Substitutions in a minibinder against an ACT domain-containing protein

The surface covered by the binder lay mostly on β-strands of an ACT domain-containing protein from a Chloroflexota bacterium, and combined aromatic and polar side chains with accessible backbone. The 64-residue minibinder met it chiefly through its first helix, its second strand and the following loop. All structures and effects on binding described here were computed, and none was measured in a laboratory.

Target sequence: MATEFSVWLEDHPGTLADLAEAMAKNAVNILAIHATPCPKQGIVQFITNHPDAAMEALSDIGLDYTTRDVLLLTLTNEPGALARLARSLATAAININALYITMNGQIVLDVSDIHKAQEITMALGIR

Starting binder sequence: MEIEVDAPSFYEALKAIFELARKYGAKVNQPSNNKFVLKRDGRPLFVVEIIAEKNGYKVKIEIL

A model of the two together, with the target as the first chain:
């Protein structure tokens, strides 16, 4: 399990840089990041190595944020590995709401039922 | 106890949730795109759901 942060940033140059600089100022690494552009307010979602320090950094710069639990998985990089995971989750009626990759190659997985998904990944031998 | 508030957009609904969180010194957990749990010191205070309607959004606030 890992903590995912969601922030809403204005869609203009420098807003992501401001976020990244605030994290660095507080000695927080962004391990994975995903940005979805939207008119006026884009959403940025990210994983950090120090969630409590990230919360302080966001508060210090006045950014509203939410958190959620996500799965952080190591998946063998070979044909069929993702397909087996995705099929097993689908068979269990678990939606994949988002999927992205950390800088060291792990899978971040936001799902409709995280506890059931975690049971399935453990049964598949996925860590 | 449950309170409902209308919002003209999803972002205005979010702003209402963040304003509520600031008022009670709470952090905002978002287990799904439309469901929020406001917590203070790990204790849940409110469960909030944003519901899409034909003419906007409804913000349902359950006080715990």
């Amino acid at each position: 399990m890992a903590t995912e942060f969601s922030v809403w940033l204005e869609d203009h140059p420098g807003t992501l840089a401001d976020l990244a600089e605030a994290m660095a100022k507080n000695a927080v690494n962004i391990l994975a990041i995903h940005a979805t552009p939207c008119p006026k307010q884009g959403i940025v979602q990210f994983i950090t190595n120090h969630p409590d320090a990230a919360m302080e950094a966001l508060s210090d710069i006045g950014l509203d944020y939410t958190t959620r639990d996500v799965l952080l998985l190591t998946l063998t990089n070979e044909p069929g590995a993702l397909a087996r995971l995705a099929r097993s989750l689908a068979t269990a009626a678990i939606n994949i709401n988002a999927l992205y990759i950390t800088m060291n190659g792990q899978i971040v997985l936001d799902v409709s039922d995280i506890h059931k998904a975690q049971e399935i990944t453990m049964a598949l031998g996925i860590r | 106890m449950e309170i409902e508030v209308d919002a003209p957009s999803f972002y205005e609904a979010l702003k209402a949730i963040f304003e509520l969180a600031r008022k009670y010194g709470a952090k905002v957990n978002q287990p799904s795109n439309n469901k929020f749990v406001l917590k203070r010191d790990g204790r849940p205070l409110f469960v909030v759901e944003i519901i899409a309607e034909k003419n906007g959004y409804k913000v349902k606030i359950e006080i715990l």

Each trial made substitutions in the baseline, the best binder up to that point, and was compared with it.

1. With N29D/D41N, predicted affinity fell sharply, and the starting design remained the baseline. Binder N29 had hydrogen-bonded to the backbone of target T67, whereas loop position 41 had no consistent contact. The variant could not be placed reliably. Aspartate lacks the amide hydrogen-bond donor of asparagine, which may have mattered.

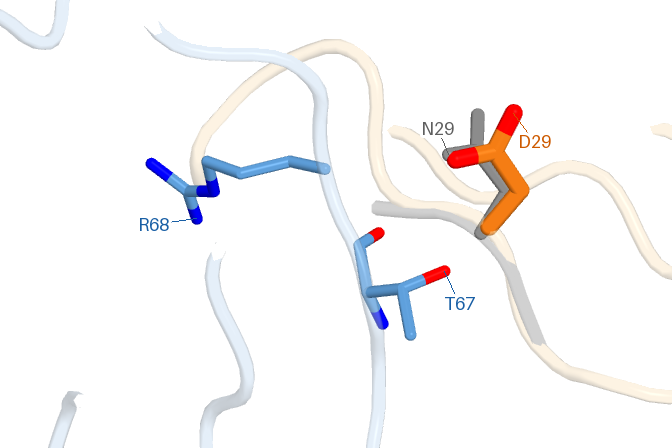
N29D, overlaid on the earlier pose near target T67 and R68, with the old side chain gray, the new one orange and target residues blue. These views use one predicted model apiece and draw its polar contacts as dashes; the discussion ignores those that don't recur across predictions.

2. Y11M raised predicted affinity and entered the baseline. In the binder's first helix, tyrosine had rested against target Q41, while methionine lay against target W8. Its flexible, nonpolar side chain plausibly fitted the indole ring well.

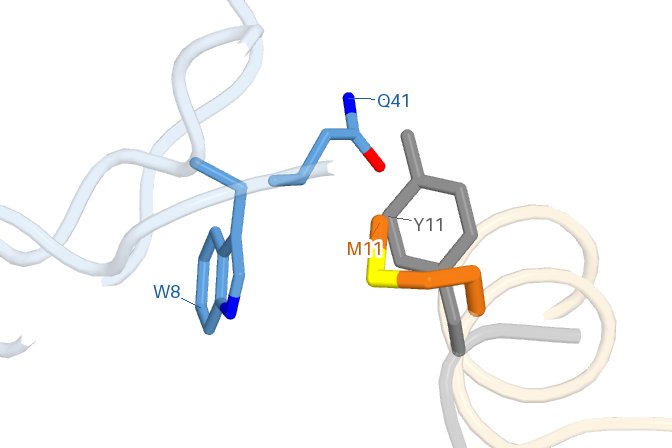
Y11M with target W8 and Q41.

3. The predicted effect of F18Y/K27R was strongly negative, and the pair was discarded. Binder F18, on the first helix, had nestled among target W8, D64, Y65 and T66, and binder K27, on the second strand, had touched target M55. No dependable pose emerged. A hydroxyl may have been hard to accommodate at position 18, but neither substitution was tested alone.

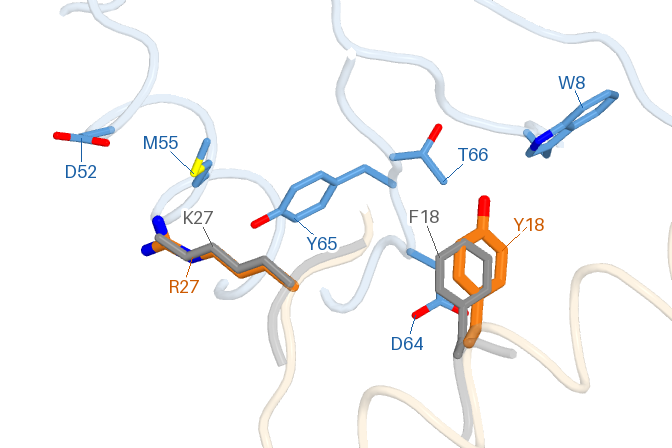
F18Y/K27R with target W8, D52, M55, D64, Y65 and T66.

4. R22P/V28L was expected to reduce affinity greatly and was not kept. Binder R22 had formed a salt bridge with target D64, while binder V28 had contacted target T66 and paired with the backbone of T67. The variant's placement was uncertain. Proline removes the charge and tends to disrupt helices, offering a likely but unproven explanation.

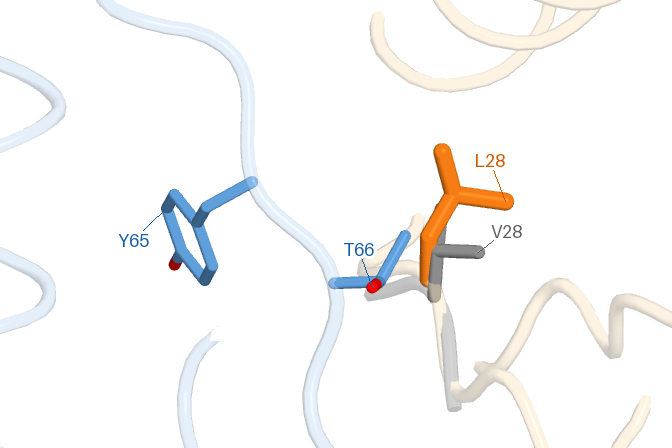
V28L with target Y65 and T66.

5. N29V lowered predicted affinity and was dropped. Valine, whose side chain cannot hydrogen-bond, lost the link to the backbone of target T67 and found no lasting contact in its place. The binder adopted a different pose, suggesting that the polar contact had helped to position it.

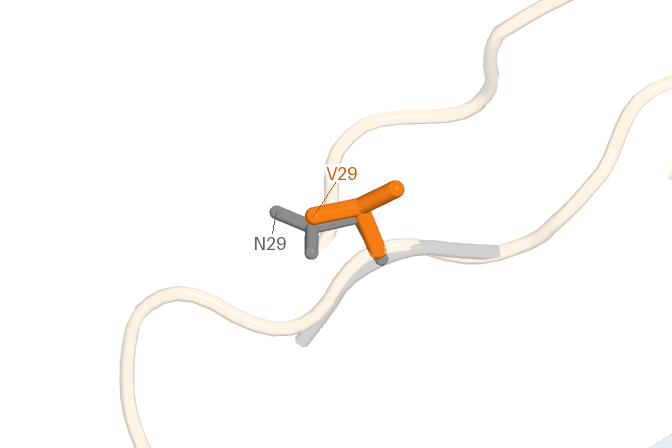
N29V, with the old binder overlaid on the new pose.

6. K27H left predicted affinity essentially unchanged, so the baseline kept lysine. Packing against target M55 gave way to a glancing contact with target Y65. The lysine contact therefore appeared dispensable.

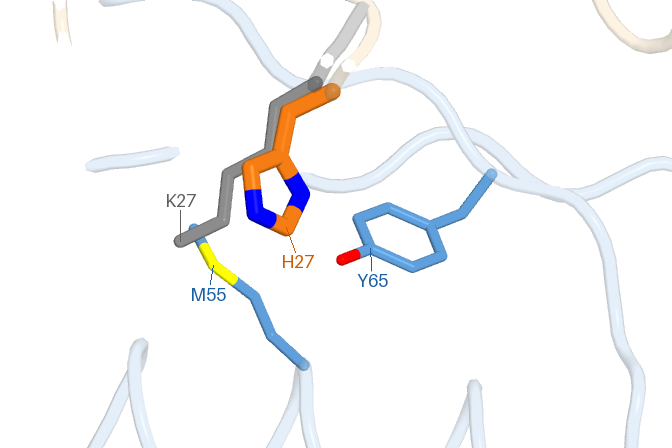
K27H with target M55 and Y65.

7. For F36Y, the predicted effect was negative, and the baseline stood. Both rings, on the binder's third strand, contacted target T66, but the pose shifted. Binder M11 and L14 left target W8, and binder K27 left target M55. New contacts from binder F10 to target R68 and N97, and from binder M11 to target I43, apparently did not compensate.

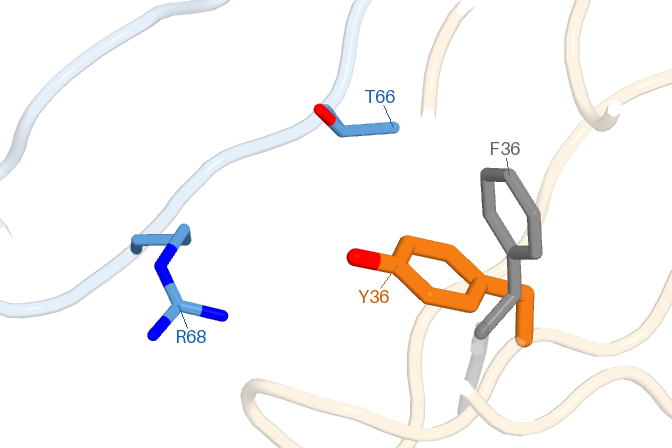
F36Y with target T66 and R68.

8. After L14V/S32A, predicted affinity fell steeply, and neither substitution was retained. Binder helix position 14 still lay against target W8, and loop position 32 still only grazed target R68. The shorter valine might have covered the indole less well, but the contacts did not explain the loss.

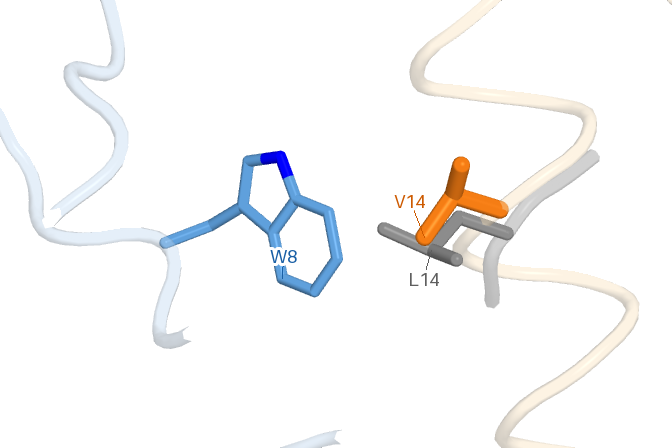
L14V with target W8.

9. F18R/N29Q had a large negative predicted effect and was set aside. The variant had no reliable pose. Arginine put a charge where the binder's phenyl ring had met target W8 and its neighbors, while glutamine lengthened the side chain that had bonded to the backbone of target T67. Either change could have been responsible.

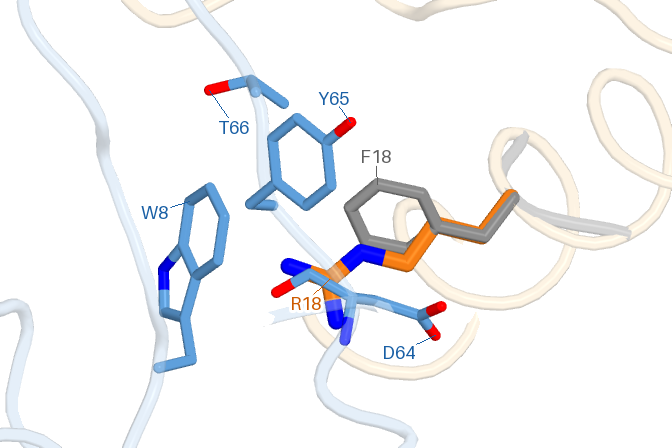
F18R, overlaid on the earlier pose, with target W8, D64, Y65 and T66.

10. L14V/F18R was expected to reduce affinity markedly, leaving the baseline in place. Both original helix residues had leaned on target W8, and the variant could not be positioned with confidence. The result was consistent with a need for bulky nonpolar groups there, although it did not separate the two substitutions.

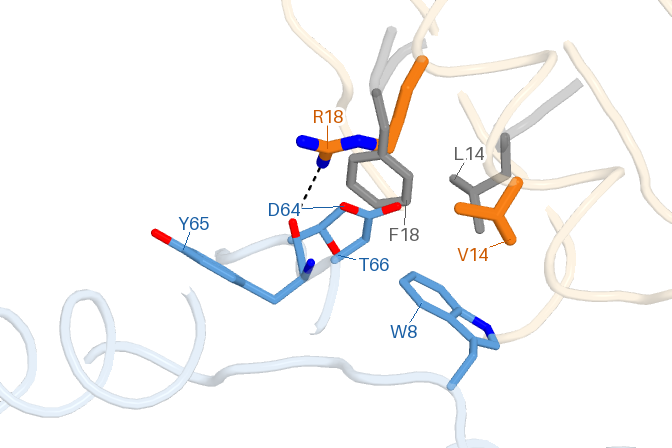
L14V/F18R with target W8, D64, Y65 and T66.

11. With R22Y/K27M/S32G, predicted affinity fell far below the baseline, and the set was discarded. The original binder residues had, respectively, formed a salt bridge with target D64, contacted M55 and brushed R68. The new pose was unresolved. Loss of the charge pair or added loop flexibility from glycine may have contributed.

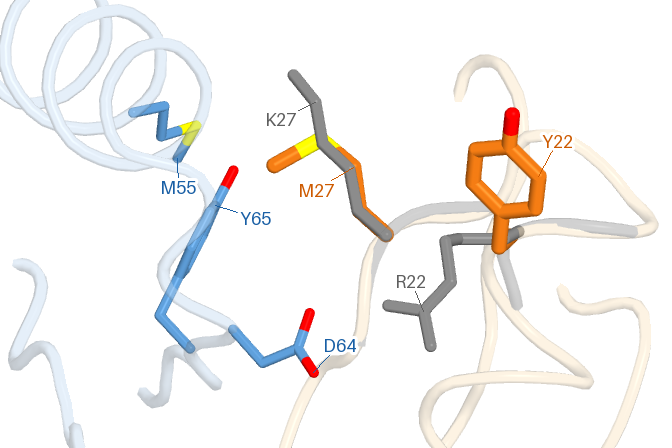
R22Y/K27M, overlaid on the earlier pose, with target M55, D64 and Y65.

12. K27H/S32D was expected to enhance affinity, and both substitutions joined Y11M in the baseline. Where lysine had met target M55, binder H27 lay against target Y65 and T67 and hydrogen-bonded to T67. Where serine had grazed target R68, binder D32 hydrogen-bonded to target N97 and contacted S112. Binder Q30 and N33 also gained hydrogen bonds to target R68, with Q30 packing against it as well. Because K27H alone had been neutral on the same baseline, the gain seemed to require S32D, acting independently or together with histidine.

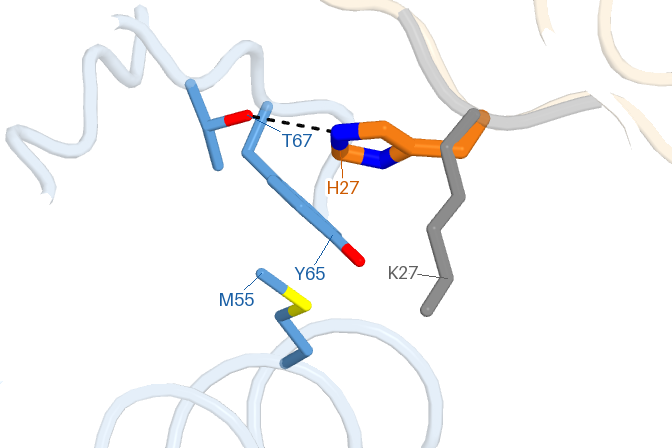
K27H with target M55, Y65 and T67.

13. The predicted effect of L14F/F18M/R22N was strongly negative, and none was adopted. On the binder helix, F14 kept target W8 and added T66, but M18 retained only target D64, and N22 skimmed D64 without a salt bridge. Binder H27 also lost its contact with target Y65, and binder Q30 a hydrogen bond to target R68. A ring at position 14 apparently could not offset these losses.

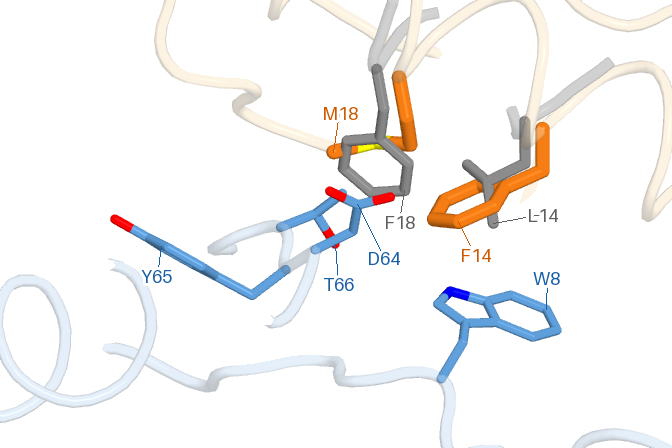
L14F/F18M with target W8, D64, Y65 and T66.

14. D41N made no appreciable difference to predicted affinity and was not carried forward. Neither residue at this binder loop position engaged the target consistently. This pointed to N29D as the likelier cause of the loss in trial 1, although the baseline had since changed.

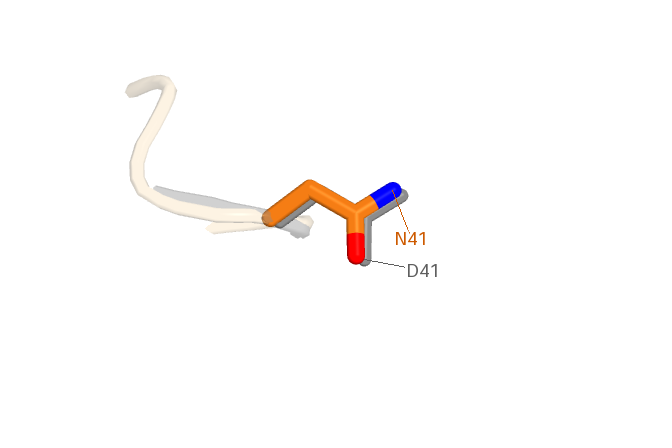
D41N, with no target residue near enough to be drawn.

15. M11D/V28L greatly lowered predicted affinity and was dropped. Binder D11 lost the contact that methionine had made with target W8, plausibly because a short carboxylate is poorly suited to packing on indole. Binder L28 preserved the contact with target T66 and the backbone bond to T67, but neighboring binder H27 lost target Y65. Leucine, also present in trial 4, could therefore have contributed.

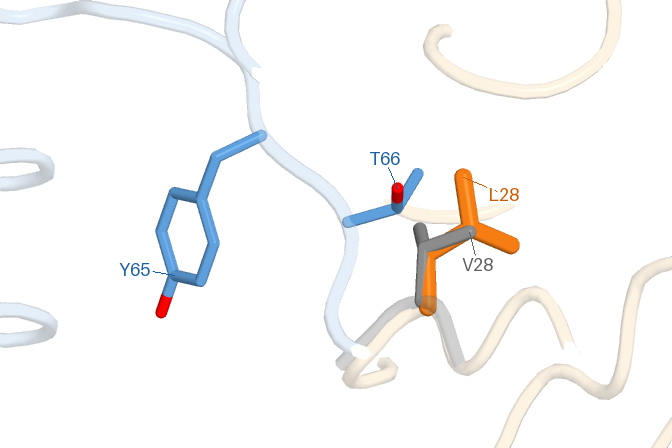
V28L with target Y65 and T66.

16. For K60R, the predicted effect was neutral, and the baseline was unchanged. The substitution conserved a positive charge on the binder's fifth strand, where neither side chain made a persistent contact with the target.

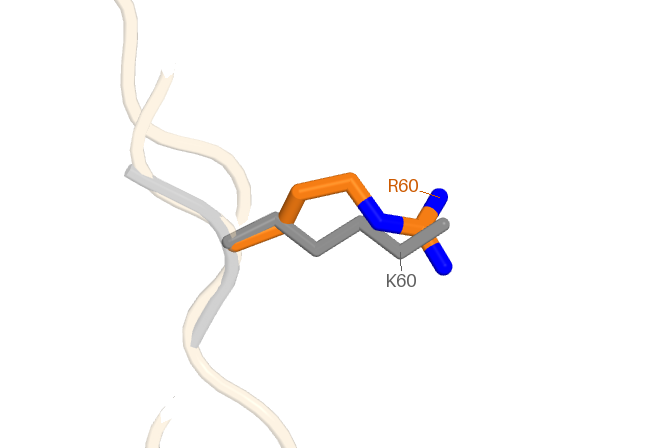
K60R, with no target residue near enough to be drawn.

17. With M1H/E19A/N29Y, predicted affinity rose, and all three entered the baseline. Binder Y29 exchanged the asparagine's bond to the backbone of target T67 for packing on target T67 and R68 and a hydrogen bond to D69. Tyrosine offers both a broad ring and a far-reaching hydroxyl. Binder positions 1 and 19 had no stable target contact before or after, making N29Y the most plausible contributor, although it was not isolated.

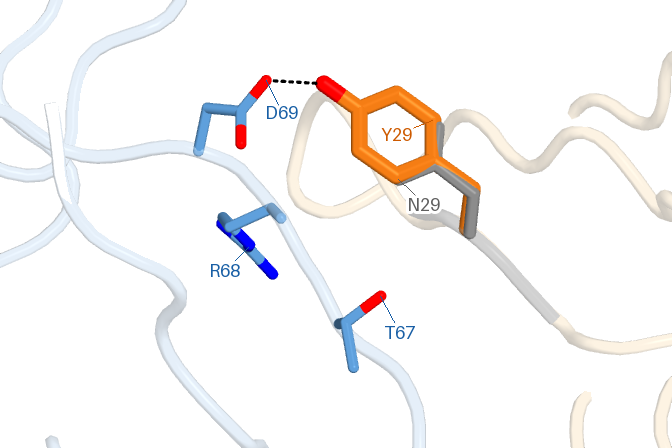
N29Y with target T67, R68 and D69.

18. F18H/Y29D/N33D was expected to reduce affinity sharply and was not kept. Binder H18 retained target D64 and Y65 but lost W8 and T66, and binder D29 replaced the tyrosine's contacts with a hydrogen bond to target T67. Binder D33 formed a salt bridge with target R68, where asparagine had hydrogen-bonded to R68 and touched N97. Binder Q30 lost packing and a hydrogen bond with target R68, and binder D32 lost its bond to target N97. The salt bridge and a gained contact between binder F36 and target T66 seemed insufficient to compensate.

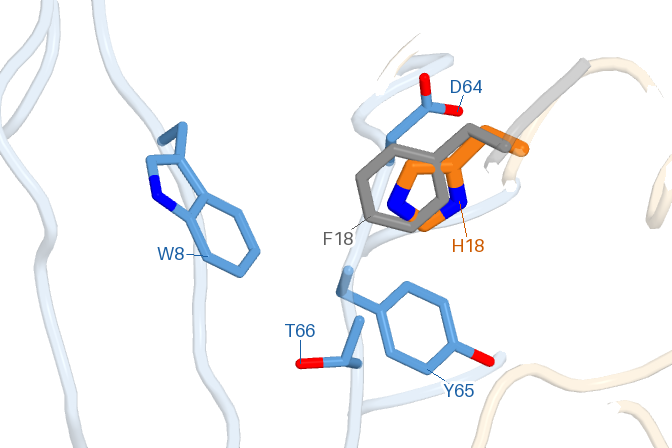
F18H with target W8, D64, Y65 and T66.

The best design came from trial 17 and carried M1H/Y11M/E19A/K27H/N29Y/S32D. Its predicted affinity was far above that of the starting binder, and its interface was modelled with confidence.

Final binder sequence: HEIEVDAPSFMEALKAIFALARKYGAHVYQPDNNKFVLKRDGRPLFVVEIIAEKNGYKVKIEIL

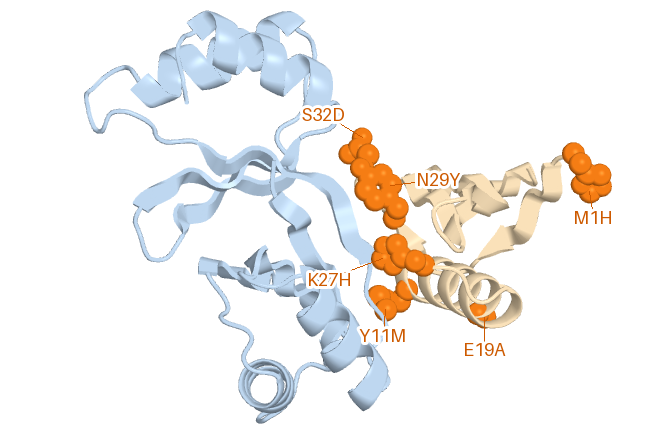
The final complex, with the target pale blue, the binder pale orange and side chains that differ from the start as orange spheres.

Overall, the predictions favored a nonpolar helix face, formed by binder M11, L14 and F18, against target W8, with F18 extending across target D64 to T66 and binder R22 supplying a positive charge for D64. Alongside it, binder V28 and Q30 paired with the backbone of target T67. Rings able to both pack and hydrogen-bond suited binder positions 27 and 29, along target Y65 to D69, while the polar binder loop residues Q30, D32 and N33 engaged target R68 and N97.

The predictions disfavored valine at binder position 29 and tyrosine at 36, each of which altered the pose. They also disfavored variants that replaced F18, R22, L14 or V28, or placed aspartate at 11 or 29, although that evidence came only from combined substitutions.